User: The target is a bacterial phasin domain-containing protein.

Target sequence: MSKNPFFENWMKSGSNNSAFPKLPSVPFGMKEIMESSRKSIQAYTEAQQIAAQSLQAIIQRQSEIMSQMVQDSSAVAREVMDEGTPEEKIARSAELIREAYEKTVNNCREVGDIASKSAREAMDVLNDRIATAFEEIKSTAEDAKEQKSKKSSGKKAA

Starting binder sequence: SSEETARLIDEYEEAGEEAIEIGDDDDDDDAEEFRSFMSSTTRELRSLVRSDNSLVALVAAADEVIILQVMALIFLIKQLLKLLLRS

The two are predicted to dock like this:
Amino acid sequence: MSKNPFFENWMKSGSNNSAFPKLPSVPFGMKEIMESSRKSIQAYTEAQQIAAQSLQAIIQRQSEIMSQMVQDSSAVAREVMDEGTPEEKIARSAELIREAYEKTVNNCREVGDIASKSAREAMDVLNDRIATAFEEIKSTAEDAKEQKSKKSSGKKAA
Amino acid sequence: SSEETARLIDEYEEAGEEAIEIGDDDDDDDAEEFRSFMSSTTRELRSLVRSDNSLVALVAAADEVIILQVMALIFLIKQLLKLLLRS
Repeated sequence: MSKNPFFENWMKSGSNNSAFPKLPSVPFGMKEIMESSRKSIQAYTEAQQIAAQSLQAIIQRQSEIMSQMVQDSSAVAREVMDEGTPEEKIARSAELIREAYEKTVNNCREVGDIASKSAREAMDVLNDRIATAFEEIKSTAEDAKEQKSKKSSGKKAA
Repeated sequence: SSEETARLIDEYEEAGEEAIEIGDDDDDDDAEEFRSFMSSTTRELRSLVRSDNSLVALVAAADEVIILQVMALIFLIKQLLKLLLRS
């Protein structure tokens, strides 16, 4: 699915020019609405970057876990094949299974913690931007009302 | 970057394939089942890395990885039991 090139061009225009060139014939509040939208897109991008970095961490950790499993599997096979009574082999195998279970629970918990923490951080960025965007829109609407009220007051002075 | 993440997925796939080779033969249904699950999970992770929605991809990837770890534990237990029966 392709990205929207209109929004990308708009984001580049705003980011590259701090001395914003005048927008001819822009309706009242349009500049403020465009800047609010640009900030919202930037917040979305930041949230996506937080999630993407954590995705990389999860995949790297899983690769390490699978490599460790290869090393551990050789040790398990040797332990099962060592001499001993059937009762001793069963007891040692039960201990190895318990250890593998505990490692698995801890590894699952670690992956869940990475995902949960990152999702919360990303959602906090989005929620903070939503609250700020709402205030910016209200402020723009109130400025428009004041402008209109000033014109109406001049006409009502009769 | 997405290029680094794709390389990490390749390393994960290689480690997983090495781990299931301990099951040892083509007629081992448990090893083939785990290998099939590994392949499906790898394809899903590649798709999630290429997704434009990284937050959804993160949650989905964590879920897939957790399921894979449980399946790997079950596979290990099955192989250990097979070794005990042979000895």

Model: Every structure and binding outcome here is predicted from computer models, not measured.

User: The binder's Val65, in helix 3, packs against the target's Ile58, Gln62 and Val111. What happens with valine 65 to asparagine?

Model: Predicted binding deteriorates, and no reliable bound structure emerges. A polar amide likely suits the greasy space between Ile58 and Val111 poorly. The starting design remains the reference.

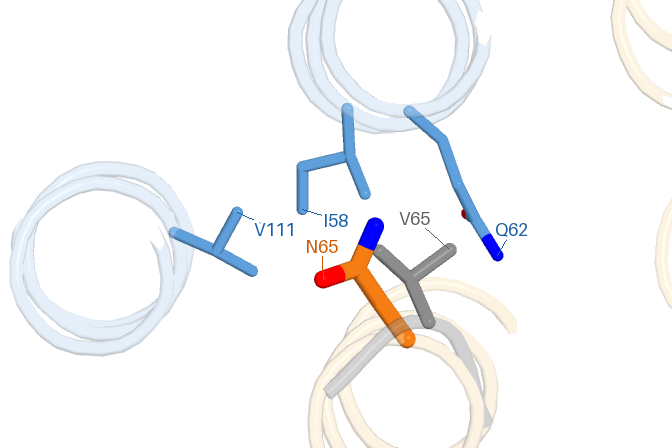
Valine 65 to asparagine beside target Ile58, Gln62 and Val111, with the old side chain gray, the new one orange and target residues blue. These views use one predicted model apiece and draw its polar contacts as dashes; only those that persist from model to model count as bonds in the text.

User: Ile9, in binder helix 1, rests on the target's Ile59. Would I regret ordering isoleucine 9 to glutamate?

Model: Probably; predicted binding gets worse, and the model cannot place the binder with confidence. A charge likely makes a poor partner for hydrophobic Ile59. Ile9 stays.

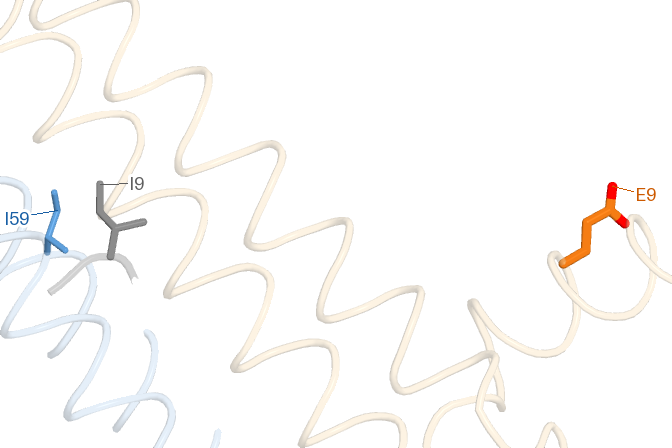
Isoleucine 9 to glutamate near target Ile59, with the variant laid onto the earlier design's pose.

User: The binder's Leu68, in helix 3, only grazes the target's Gln62. What is the expected outcome of leucine 68 to isoleucine?

Model: Improved binding is predicted, making this design the reference. Ile68 still only grazes Gln62, while binder Leu8 gains packing on target Gln56. The contacts do not clearly explain the gain.

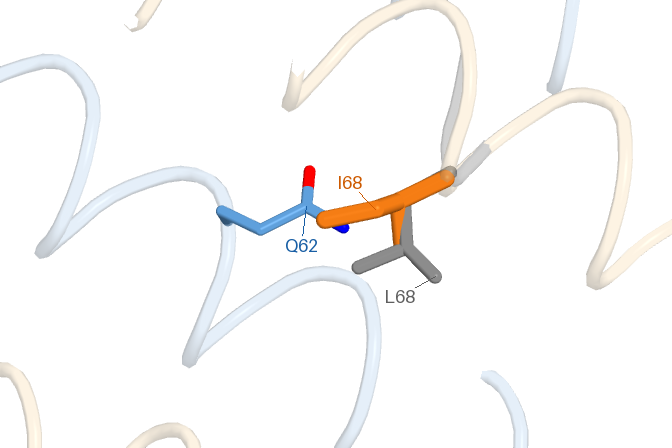
Leucine 68 to isoleucine near target Gln62.

User: Leu58, in binder helix 3, nestles against the target's Ala51, Ser54, Leu55 and Ala115. Could leucine 58 to valine boost predicted affinity?

Model: No, it is predicted to reduce binding, so Leu58 stays. Valine reaches the same residues, but binder Ser54 loses its backbone hydrogen bond to target Gln48 and its packing on Gln48 and Ala51. The shorter side chain may fill the site less well, unsettling this end of the helix.

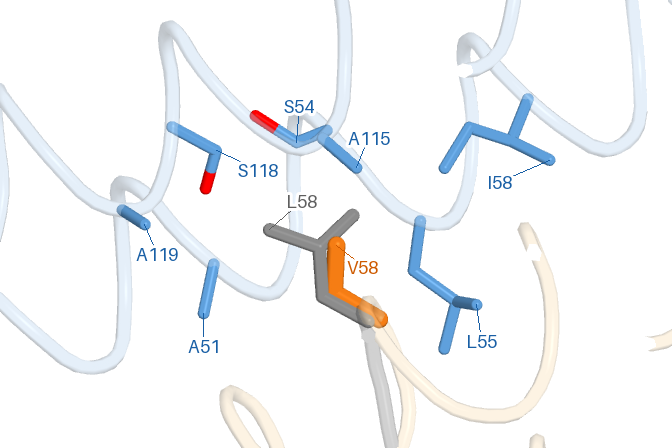
Leucine 58 to valine among target Ala51, Ser54, Leu55 and Ala115.

User: The binder's Ala61, in helix 3, just brushes the target's Leu55. What happens with alanine 61 to serine?

Model: Computed binding deteriorates sharply, so Ala61 stays. Serine also just brushes Leu55, and binder Ile66 loses contact with target Val111. That hardly explains so large a drop, though a hydroxyl may be costly in hydrophobic surroundings, and serine favors helices less than alanine does.

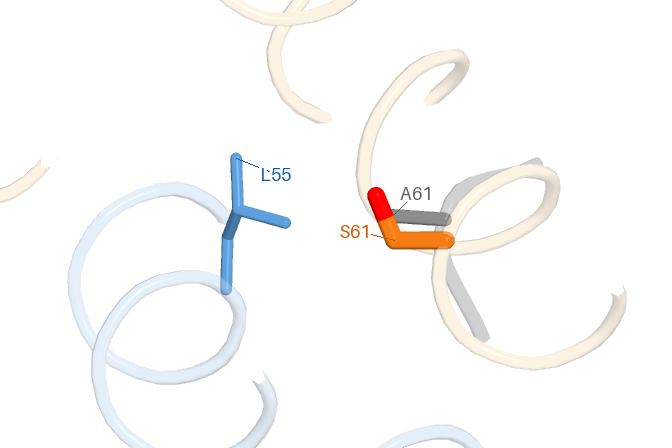
Alanine 61 to serine near target Leu55.

User: Ser54 opens binder helix 3, hydrogen bonding to the target's Gln48 and packing on Gln48, Ala51 and Ala52. Is serine 54 to proline an order I'd regret?

Model: No, it is predicted to improve binding and becomes the reference. Proline keeps the packing without the hydrogen bonds. Elsewhere, binder Leu76 gains contact with target Ser73, while binder Ile66 loses target Val111. A larger side chain may cover the two alanines better, and a helix readily tolerates proline at its start.

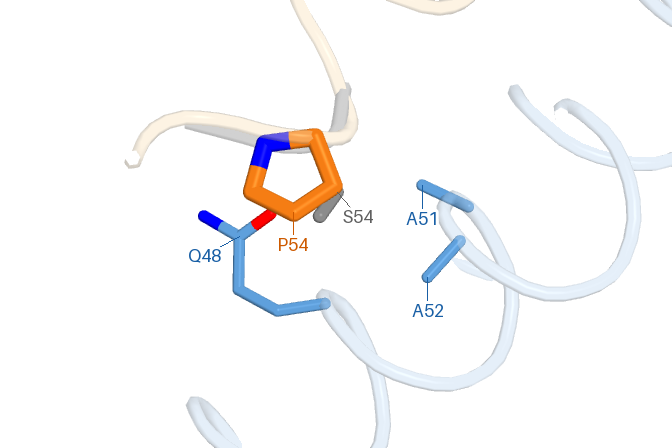
Serine 54 to proline beside target Gln48, Ala51 and Ala52.

User: What should I expect from leucine 58 to tryptophan, where the binder's leucine meets the target's Ala51, Ser54, Leu55 and Ala115?

Model: Essentially unchanged binding is predicted, so the reference stands. Tryptophan keeps those partners and adds target Ala119, while contacts elsewhere come and go. Taken with valine, this suggests the site needs about leucine's reach and gains nothing from more bulk.

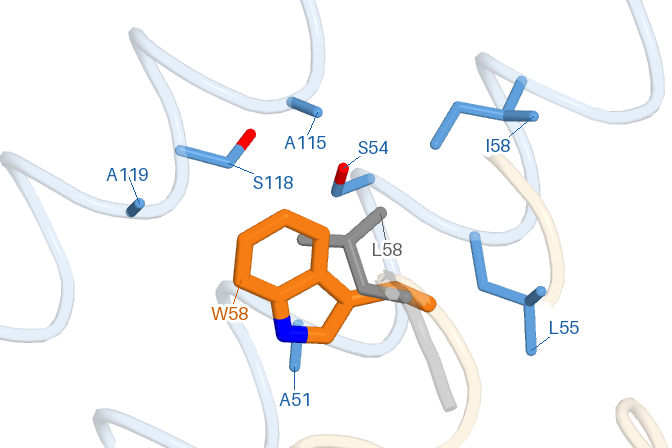
Leucine 58 to tryptophan among target Ala51, Ser54, Leu55, Ala115 and Ala119.

User: Glu4, in binder helix 1, makes only glancing contact with the target's Gln56. Could glutamate 4 to asparagine strengthen modelled binding?

Model: No, binding is expected to stay level, and Glu4 remains. Asparagine's contact is just as faint, so the charge here seems to matter little.

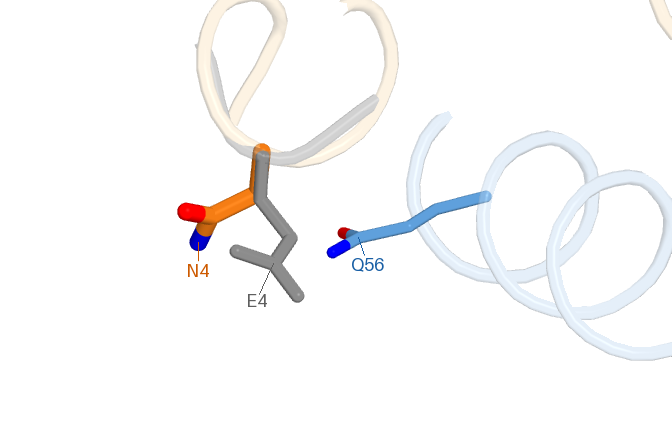
Glutamate 4 to asparagine near target Gln56.

User: The binder's Pro54 lies against the target's Gln48, Ala51 and Ala52. What happens with proline 54 to glutamine?

Model: Predicted binding holds steady, so Pro54 stays. Glutamine packs only on Ala52 but makes a backbone hydrogen bond to Gln48, and binder Leu76 loses target Ser73. The bond may offset the lost packing, so proline's ring appears dispensable.

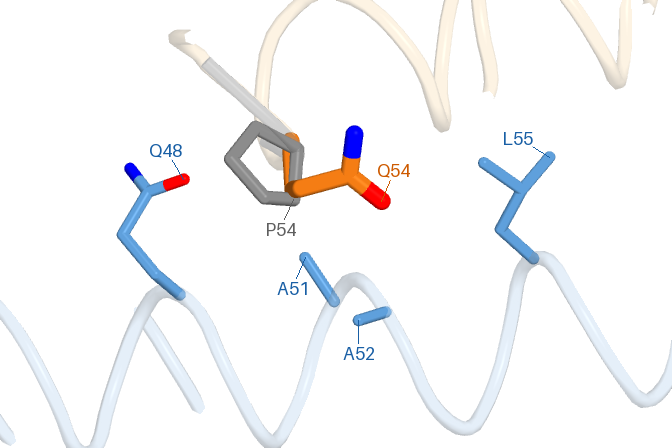
Proline 54 to glutamine beside target Gln48, Ala51 and Ala52.

User: Glu11, in binder helix 1, scarcely reaches the target's Ser63. Would I regret glutamate 11 to tyrosine?

Model: Not really; predicted binding is unchanged, and the reference stands. Tyrosine does pack on Ser63, but a small polar residue probably offers the ring little to bury.

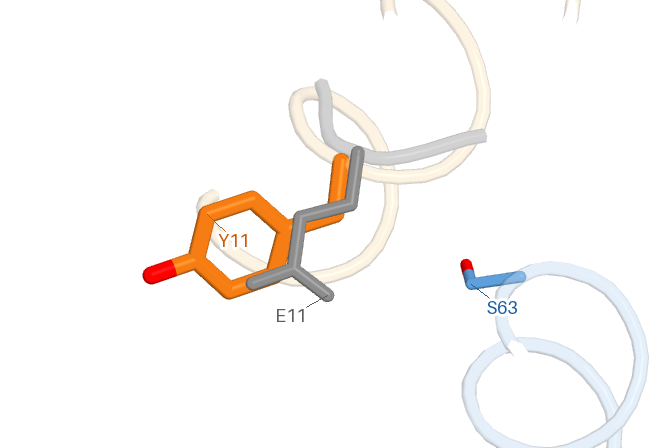
Glutamate 11 to tyrosine near target Ser63.

User: Glu18, also in binder helix 1, leans on the target's Val70. What is the expected outcome of glutamate 18 to tryptophan?

Model: About the same computed binding, so Glu18 stays. Tryptophan meets Val70 and gains no other partner, perhaps because this position lies at the rim of the interface.

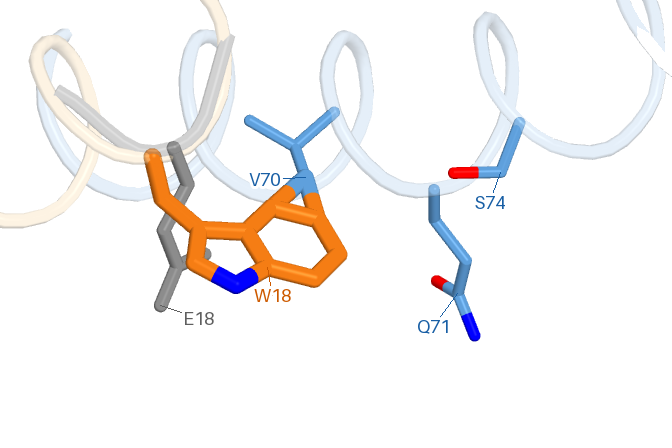
Glutamate 18 to tryptophan near target Val70, Gln71 and Ser74.

User: Could valine 65 to aspartate raise predicted affinity, with the binder's valine sitting against the target's Ile58, Gln62 and Val111?

Model: No, it is predicted to weaken binding greatly, and no dependable bound structure results. Burying a charge generally costs more than burying an amide, which would fit a steeper drop than asparagine's. Val65 stays.

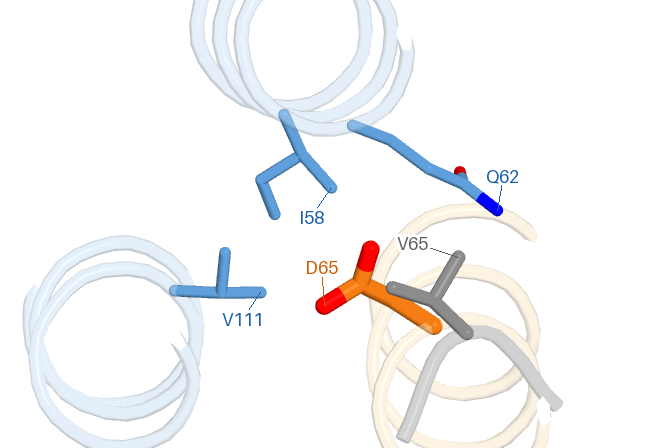
Valine 65 to aspartate beside target Ile58, Gln62 and Val111.

User: Tyr12, in binder helix 1, packs on the target's Gln62, Ser63 and Met66 and has a backbone hydrogen bond with Ser63. What happens with tyrosine 12 to leucine?

Model: Predicted binding improves, and this design becomes the reference. Leucine keeps Gln62 and Met66 but lets go of Ser63. Binder Phe34 and Ala72 gain contact with Met66, and binder Thr5 with target Ile59, while binder Glu18 loses target Val70. The smaller side chain may let the helices close around Met66.

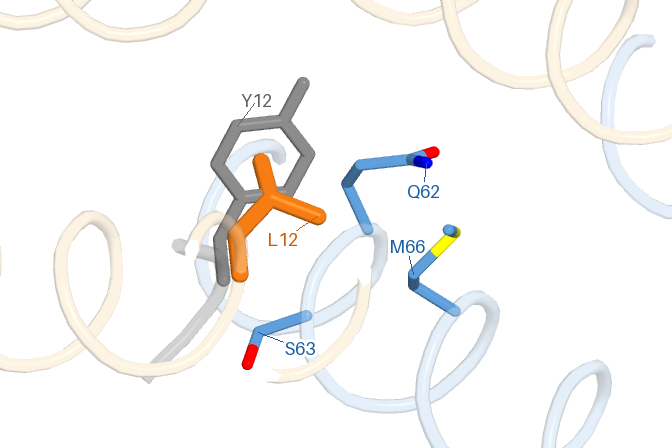
Tyrosine 12 to leucine beside target Gln62, Ser63 and Met66.

User: Ser87, at the binder's tail, hydrogen bonds to the target's Lys89. Is serine 87 to glutamine a substitution I'd regret?

Model: Not really; modelled binding is unchanged, and Ser87 remains. Glutamine keeps the bond and adds packing on Lys89, which probably counts for little at a flexible chain end.

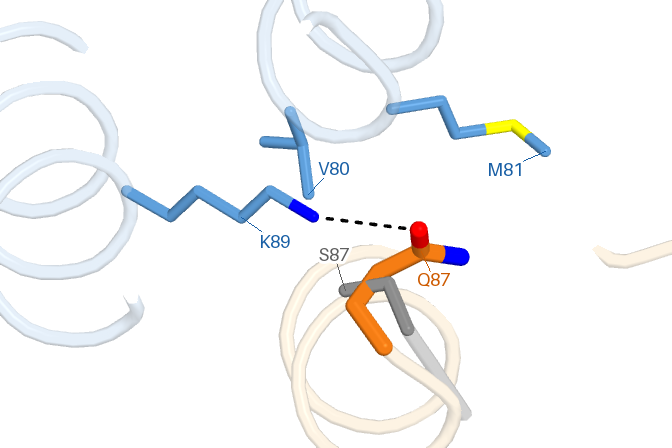
Serine 87 to glutamine near target Val80, Met81 and Lys89.

User: Ile22, in binder helix 1, sits on the target's Ser73 and Ser74. What should I expect from isoleucine 22 to asparagine?

Model: No real change in predicted binding, so Ile22 stays. Asparagine trades that packing for a hydrogen bond to Ser74, and other contacts shift both ways. These serines seem to accept a polar or a hydrophobic partner.

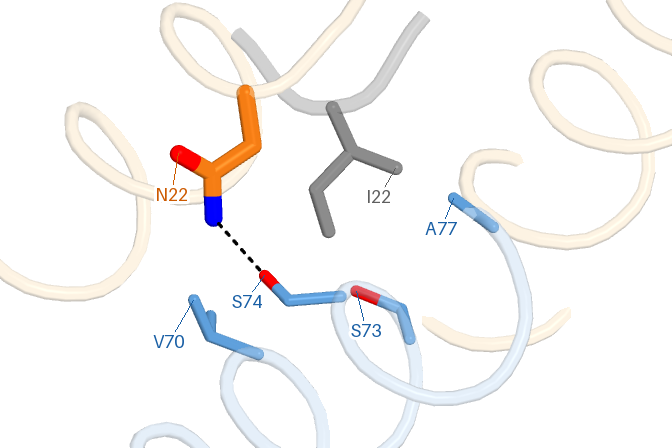
Isoleucine 22 to asparagine near target Ser73 and Ser74.

User: Leu76, in binder helix 3, contacts the target's Met69 and Ser73. Could leucine 76 to methionine boost computed affinity?

Model: No, binding is expected to stay level, and Leu76 remains. Methionine only skims Met69, but gains elsewhere, such as binder Ile68 on target Gln62, may offset the losses.

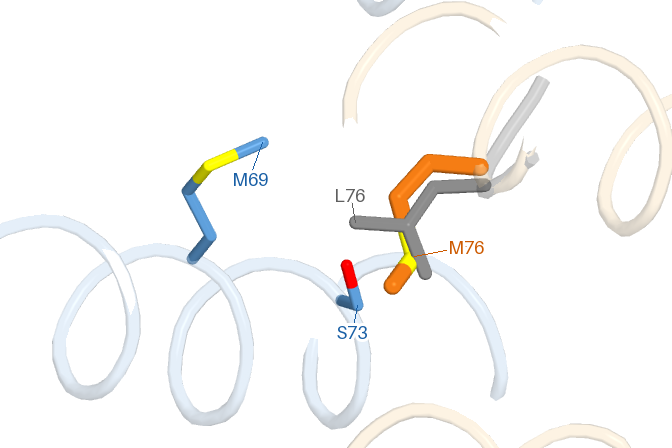
Leucine 76 to methionine near target Met69 and Ser73.

User: Which design is best overall?

Model: The one combining leucine 68 to isoleucine, serine 54 to proline and tyrosine 12 to leucine. It has a confidently modelled interface and is predicted to bind far better than the start.

Final binder sequence: SSEETARLIDELEEAGEEAIEIGDDDDDDDAEEFRSFMSSTTRELRSLVRSDNPLVALVAAADEVIIIQVMALIFLIKQLLKLLLRS

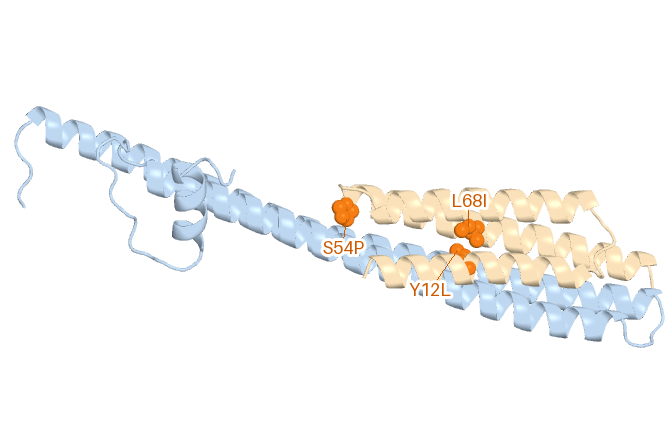
The whole final complex, with the target pale blue, the binder pale orange and side chains that differ from the start as orange spheres.

User: What does this target want from a binder?

Model: The predictions favor hydrophobic side chains fitted along the target's helices. Binder Val65 covers target Ile58 and Val111, binder Ile9 meets target Ile59, and binder Leu58 fills the site by target Leu55 and Ala115. Leucine is favored over tyrosine at binder position 12, against target Met66, and isoleucine over leucine at 68. Proline or glutamine serves at 54.

Binder Gln69 hydrogen bonds to target Gln62 and the Cys108 backbone, and binder Leu73, Ile77, Leu80 and Leu84 extend the hydrophobic face, though no design tests these positions.

The predictions argue against polar or charged residues at binder position 65, a charge at 9, serine at 61 and shortening Leu58 to valine. Positions 4, 11, 18, 22, 76 and 87 tolerate the substitutions tried, with no predicted gain.